# Antibody substitutions against a Streptomyces SH3b domain-containing protein

The target, an SH3b domain-containing protein from Streptomyces: MQLRAPARMAATAVLALSVTAGLAVTTAPTARAAQMPCKPRVYYKINTSGVNFRTGPSTSYASKGLLYKGDWGKKIATKGSWIKLRLGQKSRTGLAKNTTGWVAKKYAYDCVPLQLD

The starting antibody Fv: VH: DVQLQESGPSLVKPSQTLSLTCSVTGDSIKDDELSWIRKFPGNRLEYMGYVDPDGETFYNPSLKSRISITRDTSKNQYYLDLNSVTTEDTATYYCANLLKFYWGQGTLVTVSA VL: DIVLTQSPATLSVTPGNSVSLSCRASQSVDYDLHWYQQKSHESPRLLIKYASTRASGIPSRFRGRGRGTRFRLSINSVETEDFGMYFCQQSDELPFTFGGGTKLEIK

Folding the sequences together gives this model.
């Protein structure tokens, strides 16, 4: 769901309503992004926006929502080209901290050692 | 203080279904992932599979689709069913949260005619 | 499946001496390697998580090291309560797997 519009209520002529146009992802309240931990080195950051966070390790599994660049979680397993993450903070689209799900490994990058900066 | 405790029959006949319960106290299981592990005579451990907060499962292919792991959040319990058992399924069975590293005490199940 | 090979199968040691246990993985498991102790008729007790982090309440004489395919558990000044089985477990790739164990016994 989503909908938008200022009064949202369109009399509800309910809009068929709703393409929520130009939906801007708002930052979480008080949103200074918590820095992703690097110890132990099992934390991964999403480096591409619009990545499906799925219930299982293939594209045939339902999406729980999207992850955006900067979202991160702890690796809890891999299966093939997929990695299961437990979110370390509320995602930019509102998935709660500690939600688990699968993303394709190609979109998840581990922390970079300081000497590479 | 979180505790996991396995329960169920200690003796099961070949070809029957082995059914175990993991009861969790001290916290809700709603947001947890729970695994089953078994230890054979001779100390070999085998990871059997998990069920996660979405109700999705992973099963070790070695069990050849004989396994089912389920949960009931209203009872704060997880369940293991292993179909068509043979004497080779004799083992001590553990439930465990391998993300938080909590293990149950284990229950020995003997499969014997 | 990732095979974890533990060596030696048995270590006989006099209390007070130090030992080192090996776990080798058939492919990299990065840091996702954990060590457990298991005594007869008990559940596994976590000693070290993620290669080198001691679990809560574990004495400092237990230390873990390694990354990738080679891991070691060291026990300095073995005490009589340390005798029992030691297993490594990887949580990198499903299905998770365990090593065959090292039995630590009194000499």
């Amino acid at each position: 769901m989503q909908l938008r519009a200022p009064a949202r209520m369109a009399a509800t002529a309910v809009l068929a309503l709703s393409v929520t146009a130009g939906l801007a992802v708002t930052t979480a309240p008080t949103a200074r992004a918590a820095q992703m931990p690097c110890k132990p080195r099992v934390y991964y950051k999403i480096n591409t926006s619009g990545v499906n966070f799925r219930t299982g390790p293939s594209t045939s599994y339902a999406s729980k929502g999207l992850l955006y660049k900067g979202d991160w979680g702890k690796k809890i397993a891999t299966k093939g080209s997929w990695i299961k993450l437990r979110l370390g903070q509320k995602s930019r689209t509102g998935l709660a901290k500690n939600t688990t799900g699968w993303v394709a490994k190609k979109y998840a990058y581990d922390c970079v050692p300081l000497q590479l900066d | 203080d979180v505790q996991l405790q396995e329960s169920g029959p200690s003796l099961v006949k070949p070809s029957q279904t082995l059914s175990l319960t993991c009861s969790v106290t001290g916290d809700s299981i709603k947001d947890d992932e729970l695994s089953w592990i078994r230890k054979f005579p001779g100390n070999r451990l085998e990871y059997m599979g998990y069920v996660d907060p979405d109700g999705e499962t992973f099963y070790n292919p070695s069990l050849k689709s004989r396994i089912s792991i389920t949960r009931d959040t209203s009872k704060n319990q997880y369940y293991l069913d292993l179909n068509s058992v043979t004497t080779e399924d004799t083992a001590t069975y553990y439930c465990a949260n391998l993300l938080k590293f909590y293990w149950g005490q284990g229950t020995l199940v003997t499969v014997s005619a | 499946d990732i095979v974890l090979t533990q060596s030696p199968a048995t270590l006989s040691v006099t209390p007070g001496n130090s030992v080192s246990l090996s776990c080798r993985a058939s492919q990299s498991v990065d840091y996702d390697l954990h060590w457990y102790q298991q005594k007869s008729h008990e559940s596994p007790r976590l000693l070290i998580k993620y290669a080198s982090t001691r679990a809560s309440g574990i004495p400092s004489r237990f230390r873990g090291r390694g990354r990738g395919t080679r891991f070691r558990l060291s026990i300095n000044s073995v005490e009589t309560e340390d005798f029992g089985m030691y297993f490594c477990q990887q949580s990198d790739e499903l299905p998770f797997t365990f090593g065959g164990g090292t039995k630590l016994e009194i000499k």

Residues are numbered sequentially along each chain, not by an antibody scheme. The site spans strands and loops rich in lysine and arginine. The heavy chain faces the target's Lys64 and Lys84, while the light chain lies against Arg41 and the stretch from Lys74 to Gly80.

Every structure and binding outcome here is computed, not measured. Each design is built on, and compared with, the incumbent, the best design so far.

## Arginine in place of heavy-chain Tyr50

What does arginine do here? The design is predicted to bind far more weakly. Tyrosine hydrogen-bonds to the target's Lys84, whereas the variant has no reliable placement. Losing that bond probably hurts, and a positive charge near the lysine may add repulsion.

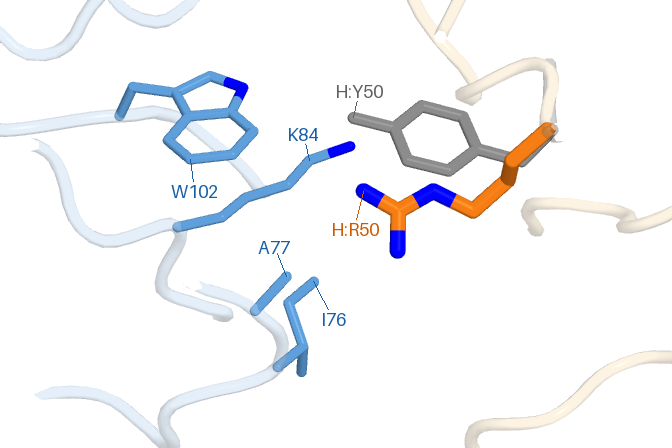
Arginine in place of heavy-chain Tyr50, laid onto the earlier pose near target Lys84 and Trp102, with the old side chain gray, the new orange and target residues blue. Dashes in these pictures mark polar contacts in a single prediction; the description keeps to bonds found in a majority of the models.

## Lysine in place of light-chain Tyr31

How does lysine fare in CDR-L1? It underperforms badly in silico. Tyrosine rests against the target's Arg41, but with lysine the binding geometry becomes uncertain, plausibly because like charges would meet.

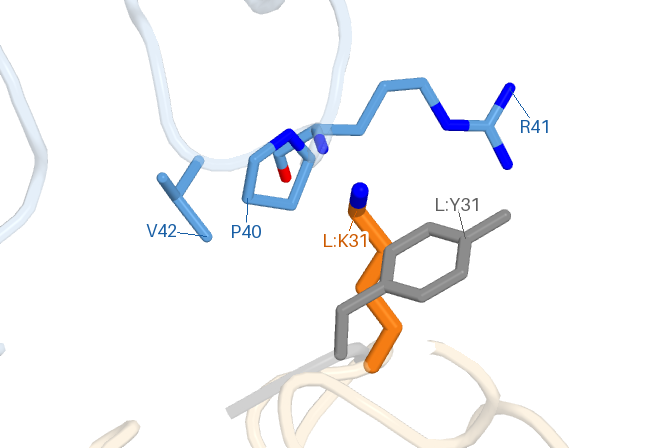
Lysine in place of light-chain Tyr31, with target Pro40, Arg41 and Val42.

## Phenylalanine in place of light-chain Leu94

What about an aromatic ring in CDR-L3? Predicted binding is much worse, and no dependable complex emerges. Leucine nestles against the target's Ala77 and Trp102 while its backbone hydrogen-bonds to that of Thr78. A rigid ring may not fit this space.

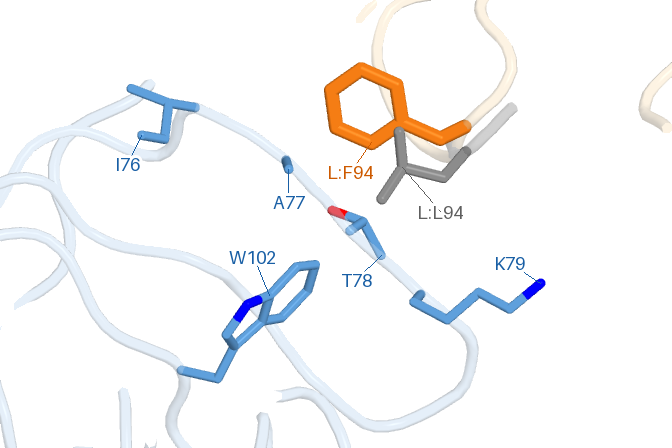
Phenylalanine in place of light-chain Leu94, with target Ala77, Thr78 and Trp102.

## Phenylalanine in place of heavy-chain Leu98

And the same exchange in CDR-H3? This design is predicted to bind more tightly and becomes the incumbent. Neither side chain touches the target consistently, but neighbouring heavy-chain Leu99 now reaches the target's Arg86. The effect may be indirect, through the loop's shape.

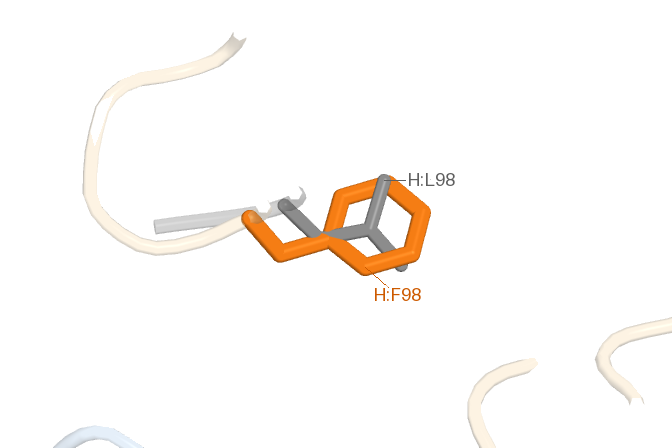
Phenylalanine in place of heavy-chain Leu98, with no target residue close enough to draw.

## Valine in place of heavy-chain Tyr50

What happens with a small, uncharged side chain? The design is predicted to bind far worse, with no trustworthy pose. Valine cannot replace tyrosine's hydrogen bond to the target's Lys84, so added charge cannot be the whole story at this position.

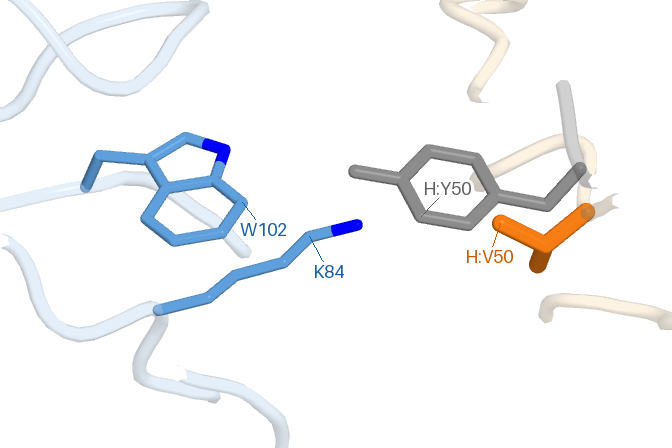
Valine in place of heavy-chain Tyr50, with target Lys84 and Trp102.

## Arginine in place of light-chain Ser91

Does arginine matter here? Predicted binding is about the same, and the incumbent stays. Both side chains only graze the target's Ile76 and Ala77, which may explain why so large a chemical change is tolerated.

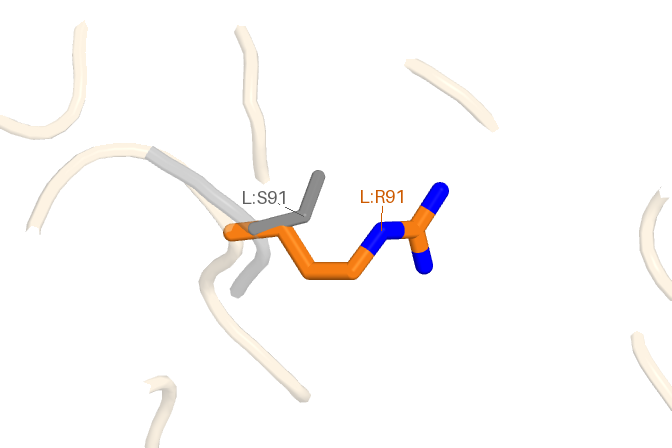
Arginine in place of light-chain Ser91, with no target residue close enough to draw.

## Glutamate in place of heavy-chain Phe58

What comes of trading this ring for an acid? The design falls far below the incumbent in silico, and its placement is unresolved. Phenylalanine only brushes the target's Lys79 in the incumbent, so the contacts do not explain the size of the loss. A nearby lysine evidently does not guarantee that an acid helps.

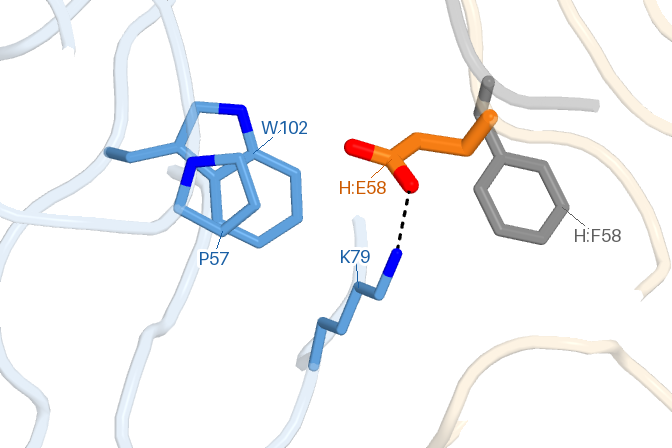
Glutamate in place of heavy-chain Phe58, with target Pro57, Lys79 and Trp102.

## Valine in place of light-chain Tyr31

How does valine do at this position? It outperforms the incumbent in silico and is carried forward. Where tyrosine leans on the target's Arg41, valine lightly touches Arg41 and Val42; heavy-chain Leu99 also loses its contact with Arg86. The contacts give no clear reason, though a compact, neutral residue may sit more easily here than a ring or a cation.

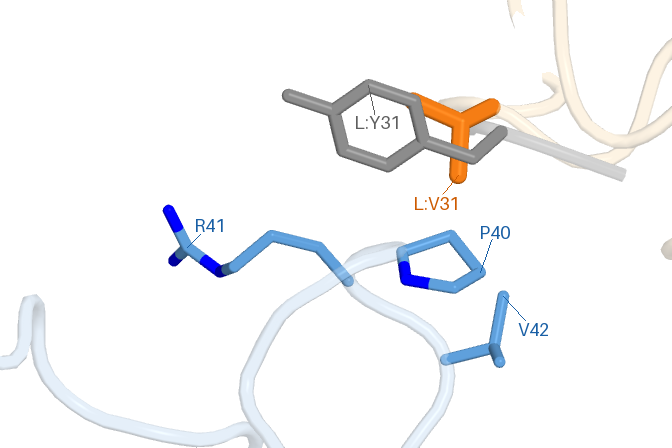
Valine in place of light-chain Tyr31, with target Pro40, Arg41 and Val42.

## Serine in place of heavy-chain Asp54

What changes when this acid becomes a hydroxyl? The design is predicted to bind more weakly. Aspartate packs against the target's Lys64 and forms a salt bridge with it, whereas serine offers only a hydrogen bond. Heavy-chain Glu56 also leaves the target's Tyr61, while heavy-chain Leu99 regains Arg86. The lost charge pairing is the likeliest cause.

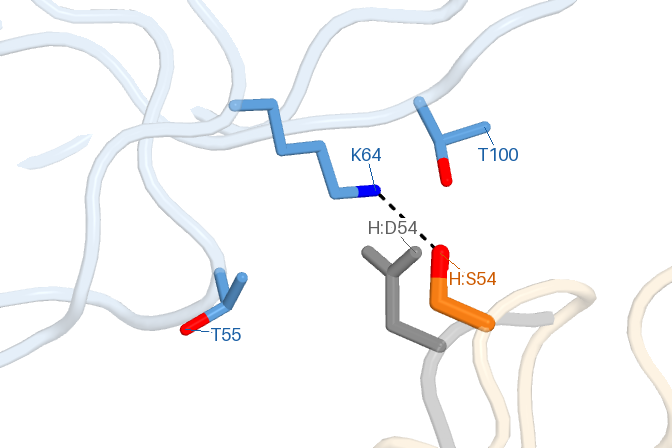
Serine in place of heavy-chain Asp54, with target Thr55, Lys64 and Thr100.

## Glutamate in place of light-chain Leu94

What does an acid do in this CDR-L3 position? Much weaker binding is predicted, without a credible arrangement of the complex. Charge probably suits the nonpolar surface of the target's Ala77 and Trp102 poorly. Taken with phenylalanine, this suggests that both leucine's shape and its hydrophobicity matter.

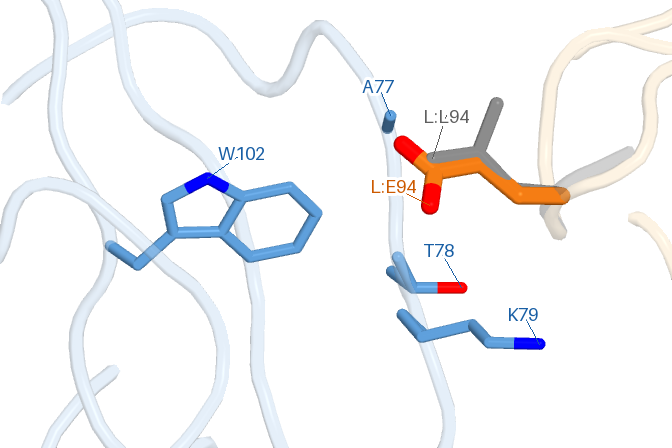
Glutamate in place of light-chain Leu94, laid onto the earlier pose near target Ala77 and Trp102.

## Serine in place of heavy-chain Pro53

How does CDR-H2 respond to this exchange? The design performs on a par with the incumbent in silico and is not kept. Proline and serine each just skim the target's Thr100, and proline's rigidity appears dispensable.

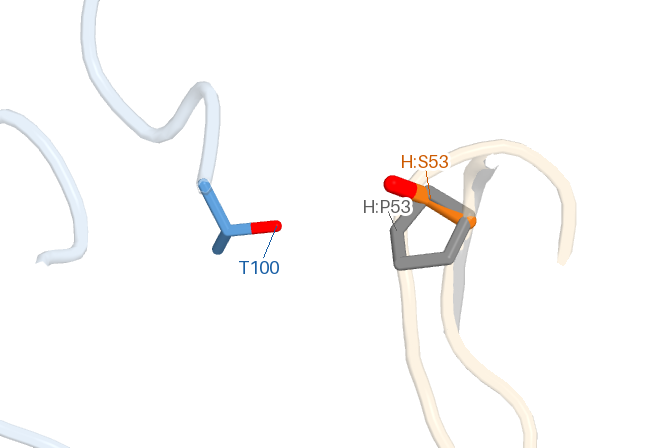
Serine in place of heavy-chain Pro53, with target Thr100.

## Isoleucine in place of heavy-chain Tyr50

Where does isoleucine leave us? It is predicted to bind far worse, with no convincing pose. Like arginine and valine, it lacks the aromatic ring and the hydroxyl that can bond to the target's Lys84. These designs cannot separate the two features.

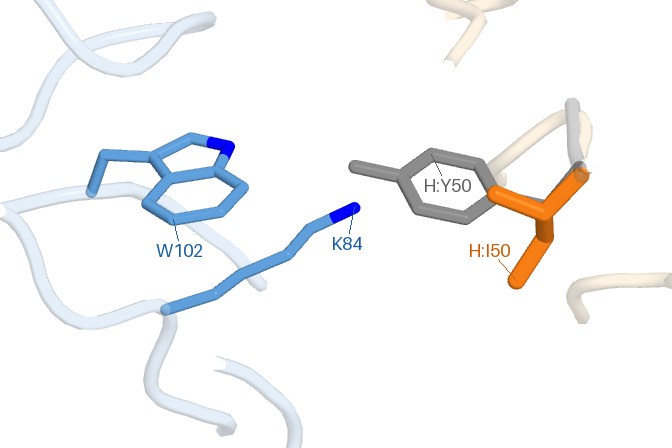
Isoleucine in place of heavy-chain Tyr50, laid onto the earlier pose near target Lys84 and Trp102.

## Glutamate in place of heavy-chain Leu99

What about an acid in CDR-H3? The design is predicted to bind better and takes over as the incumbent. Glutamate keeps leucine's packing against the target's Ile76 and adds a salt bridge to Arg86, which also gains a hydrogen bond with the backbone of heavy-chain Asp31. These gains seem to outweigh the packing lost between heavy-chain Asp54 and the target's Lys64, and between heavy-chain Glu56 and Tyr61.

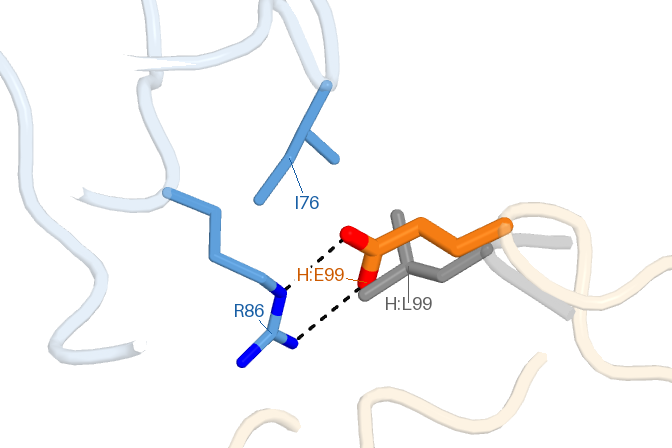
Glutamate in place of heavy-chain Leu99, with target Ile76 and Arg86.

## Glutamine in place of heavy-chain Glu33

What follows from swapping an acid for its amide? This design underperforms in silico. The salt bridge to the target's Lys84 becomes a hydrogen bond. Heavy-chain Phe58 and light-chain Tyr50 lose their packing on the target's Lys79 and Lys74, respectively, though light-chain Asp92 gains a hydrogen bond to Thr78. Because the side chain's size hardly changes, charge is probably what counts.

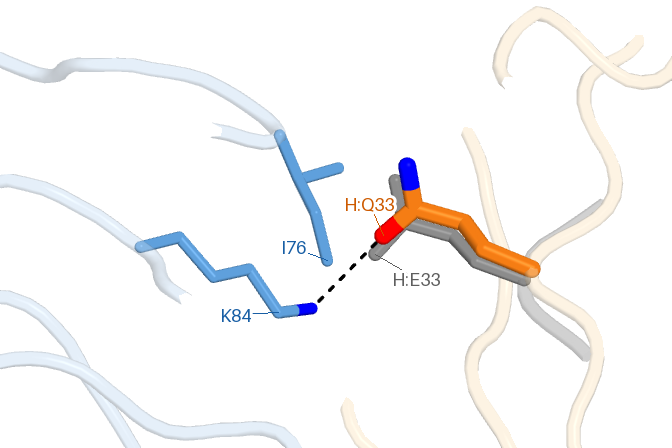
Glutamine in place of heavy-chain Glu33, with target Ile76 and Lys84.

## Serine in place of heavy-chain Asp32

And serine next door? Predicted binding is essentially unchanged, so the incumbent remains. Both residues make only glancing contact with the target's Arg86. The pose shifts, with heavy-chain Glu99 settling against Arg86 and light-chain Val31 leaving the target's Arg41. This aspartate has no salt bridge to lose, which may explain the tolerance.

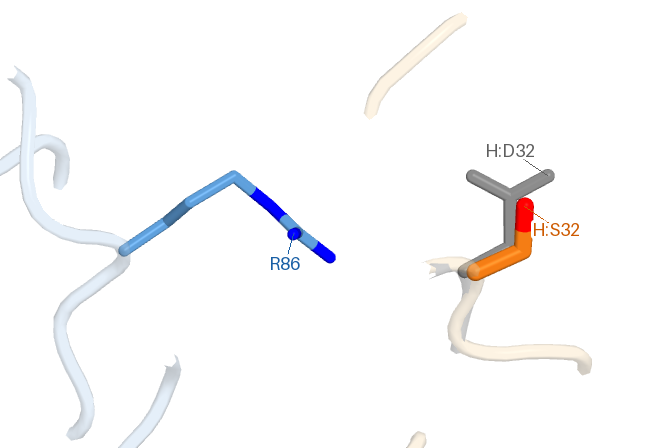
Serine in place of heavy-chain Asp32, with the old binder laid onto the new pose near target Arg86.

## Histidine in place of heavy-chain Glu56

What does histidine bring to CDR-H2? It roughly matches the incumbent in silico and is not adopted. Either side chain lies against the target's Thr55, suggesting that charge matters little here. Heavy-chain Phe58 and light-chain Tyr50 lose their packing on the target's Lys79 and Lys74 without evident cost.

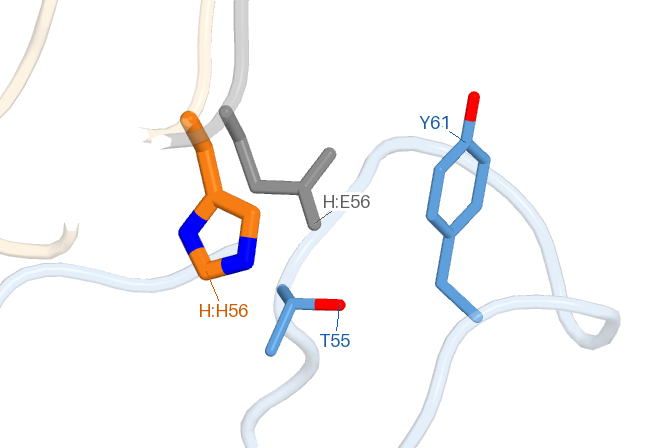
Histidine in place of heavy-chain Glu56, with target Thr55 and Tyr61.

## The overall best design

The best design carries phenylalanine in place of heavy-chain Leu98, glutamate in place of heavy-chain Leu99 and valine in place of light-chain Tyr31. Its interface is modelled with confidence, and it is predicted to bind far more tightly than the starting antibody.

Its sequence: VH: DVQLQESGPSLVKPSQTLSLTCSVTGDSIKDDELSWIRKFPGNRLEYMGYVDPDGETFYNPSLKSRISITRDTSKNQYYLDLNSVTTEDTATYYCANFEKFYWGQGTLVTVSA VL: DIVLTQSPATLSVTPGNSVSLSCRASQSVDVDLHWYQQKSHESPRLLIKYASTRASGIPSRFRGRGRGTRFRLSINSVETEDFGMYFCQQSDELPFTFGGGTKLEIK

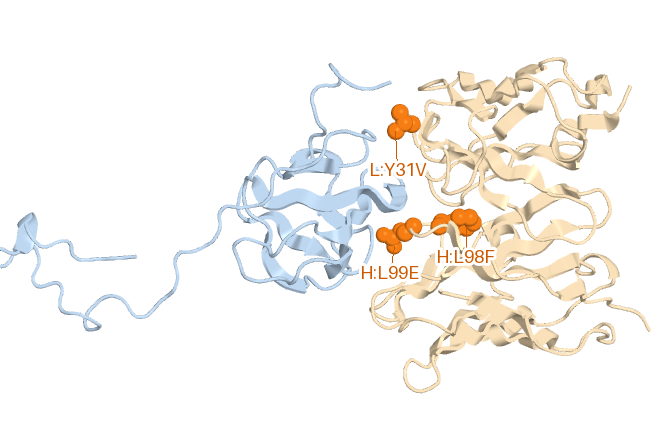
The whole final complex, with the target pale blue, the binder pale orange and the substituted side chains as orange spheres.

## What this target wants

The predictions favor acids placed where they can form salt bridges: heavy-chain Glu33 with the target's Lys84, Asp54 with Lys64 and Glu99 with Arg86. Heavy-chain Asp52 also pairs with Lys84, and light-chain Asp32 and Asp92 with Lys75, although these are untested.

They also favor particular uncharged shapes: tyrosine at heavy-chain position 50, phenylalanine at heavy-chain positions 58 and 98, leucine at light-chain position 94 against the target's Ala77 and Trp102, and compact valine at light-chain position 31. Heavy-chain positions 32, 53 and 56 and light-chain position 91 tolerate the substitutions tried.

The predictions argue against neutralizing the salt bridges, placing cations beside the target's Arg41 or Lys84, and enlarging light-chain Leu94. Even on this basic surface, they disfavor glutamate in place of heavy-chain Phe58 or light-chain Leu94.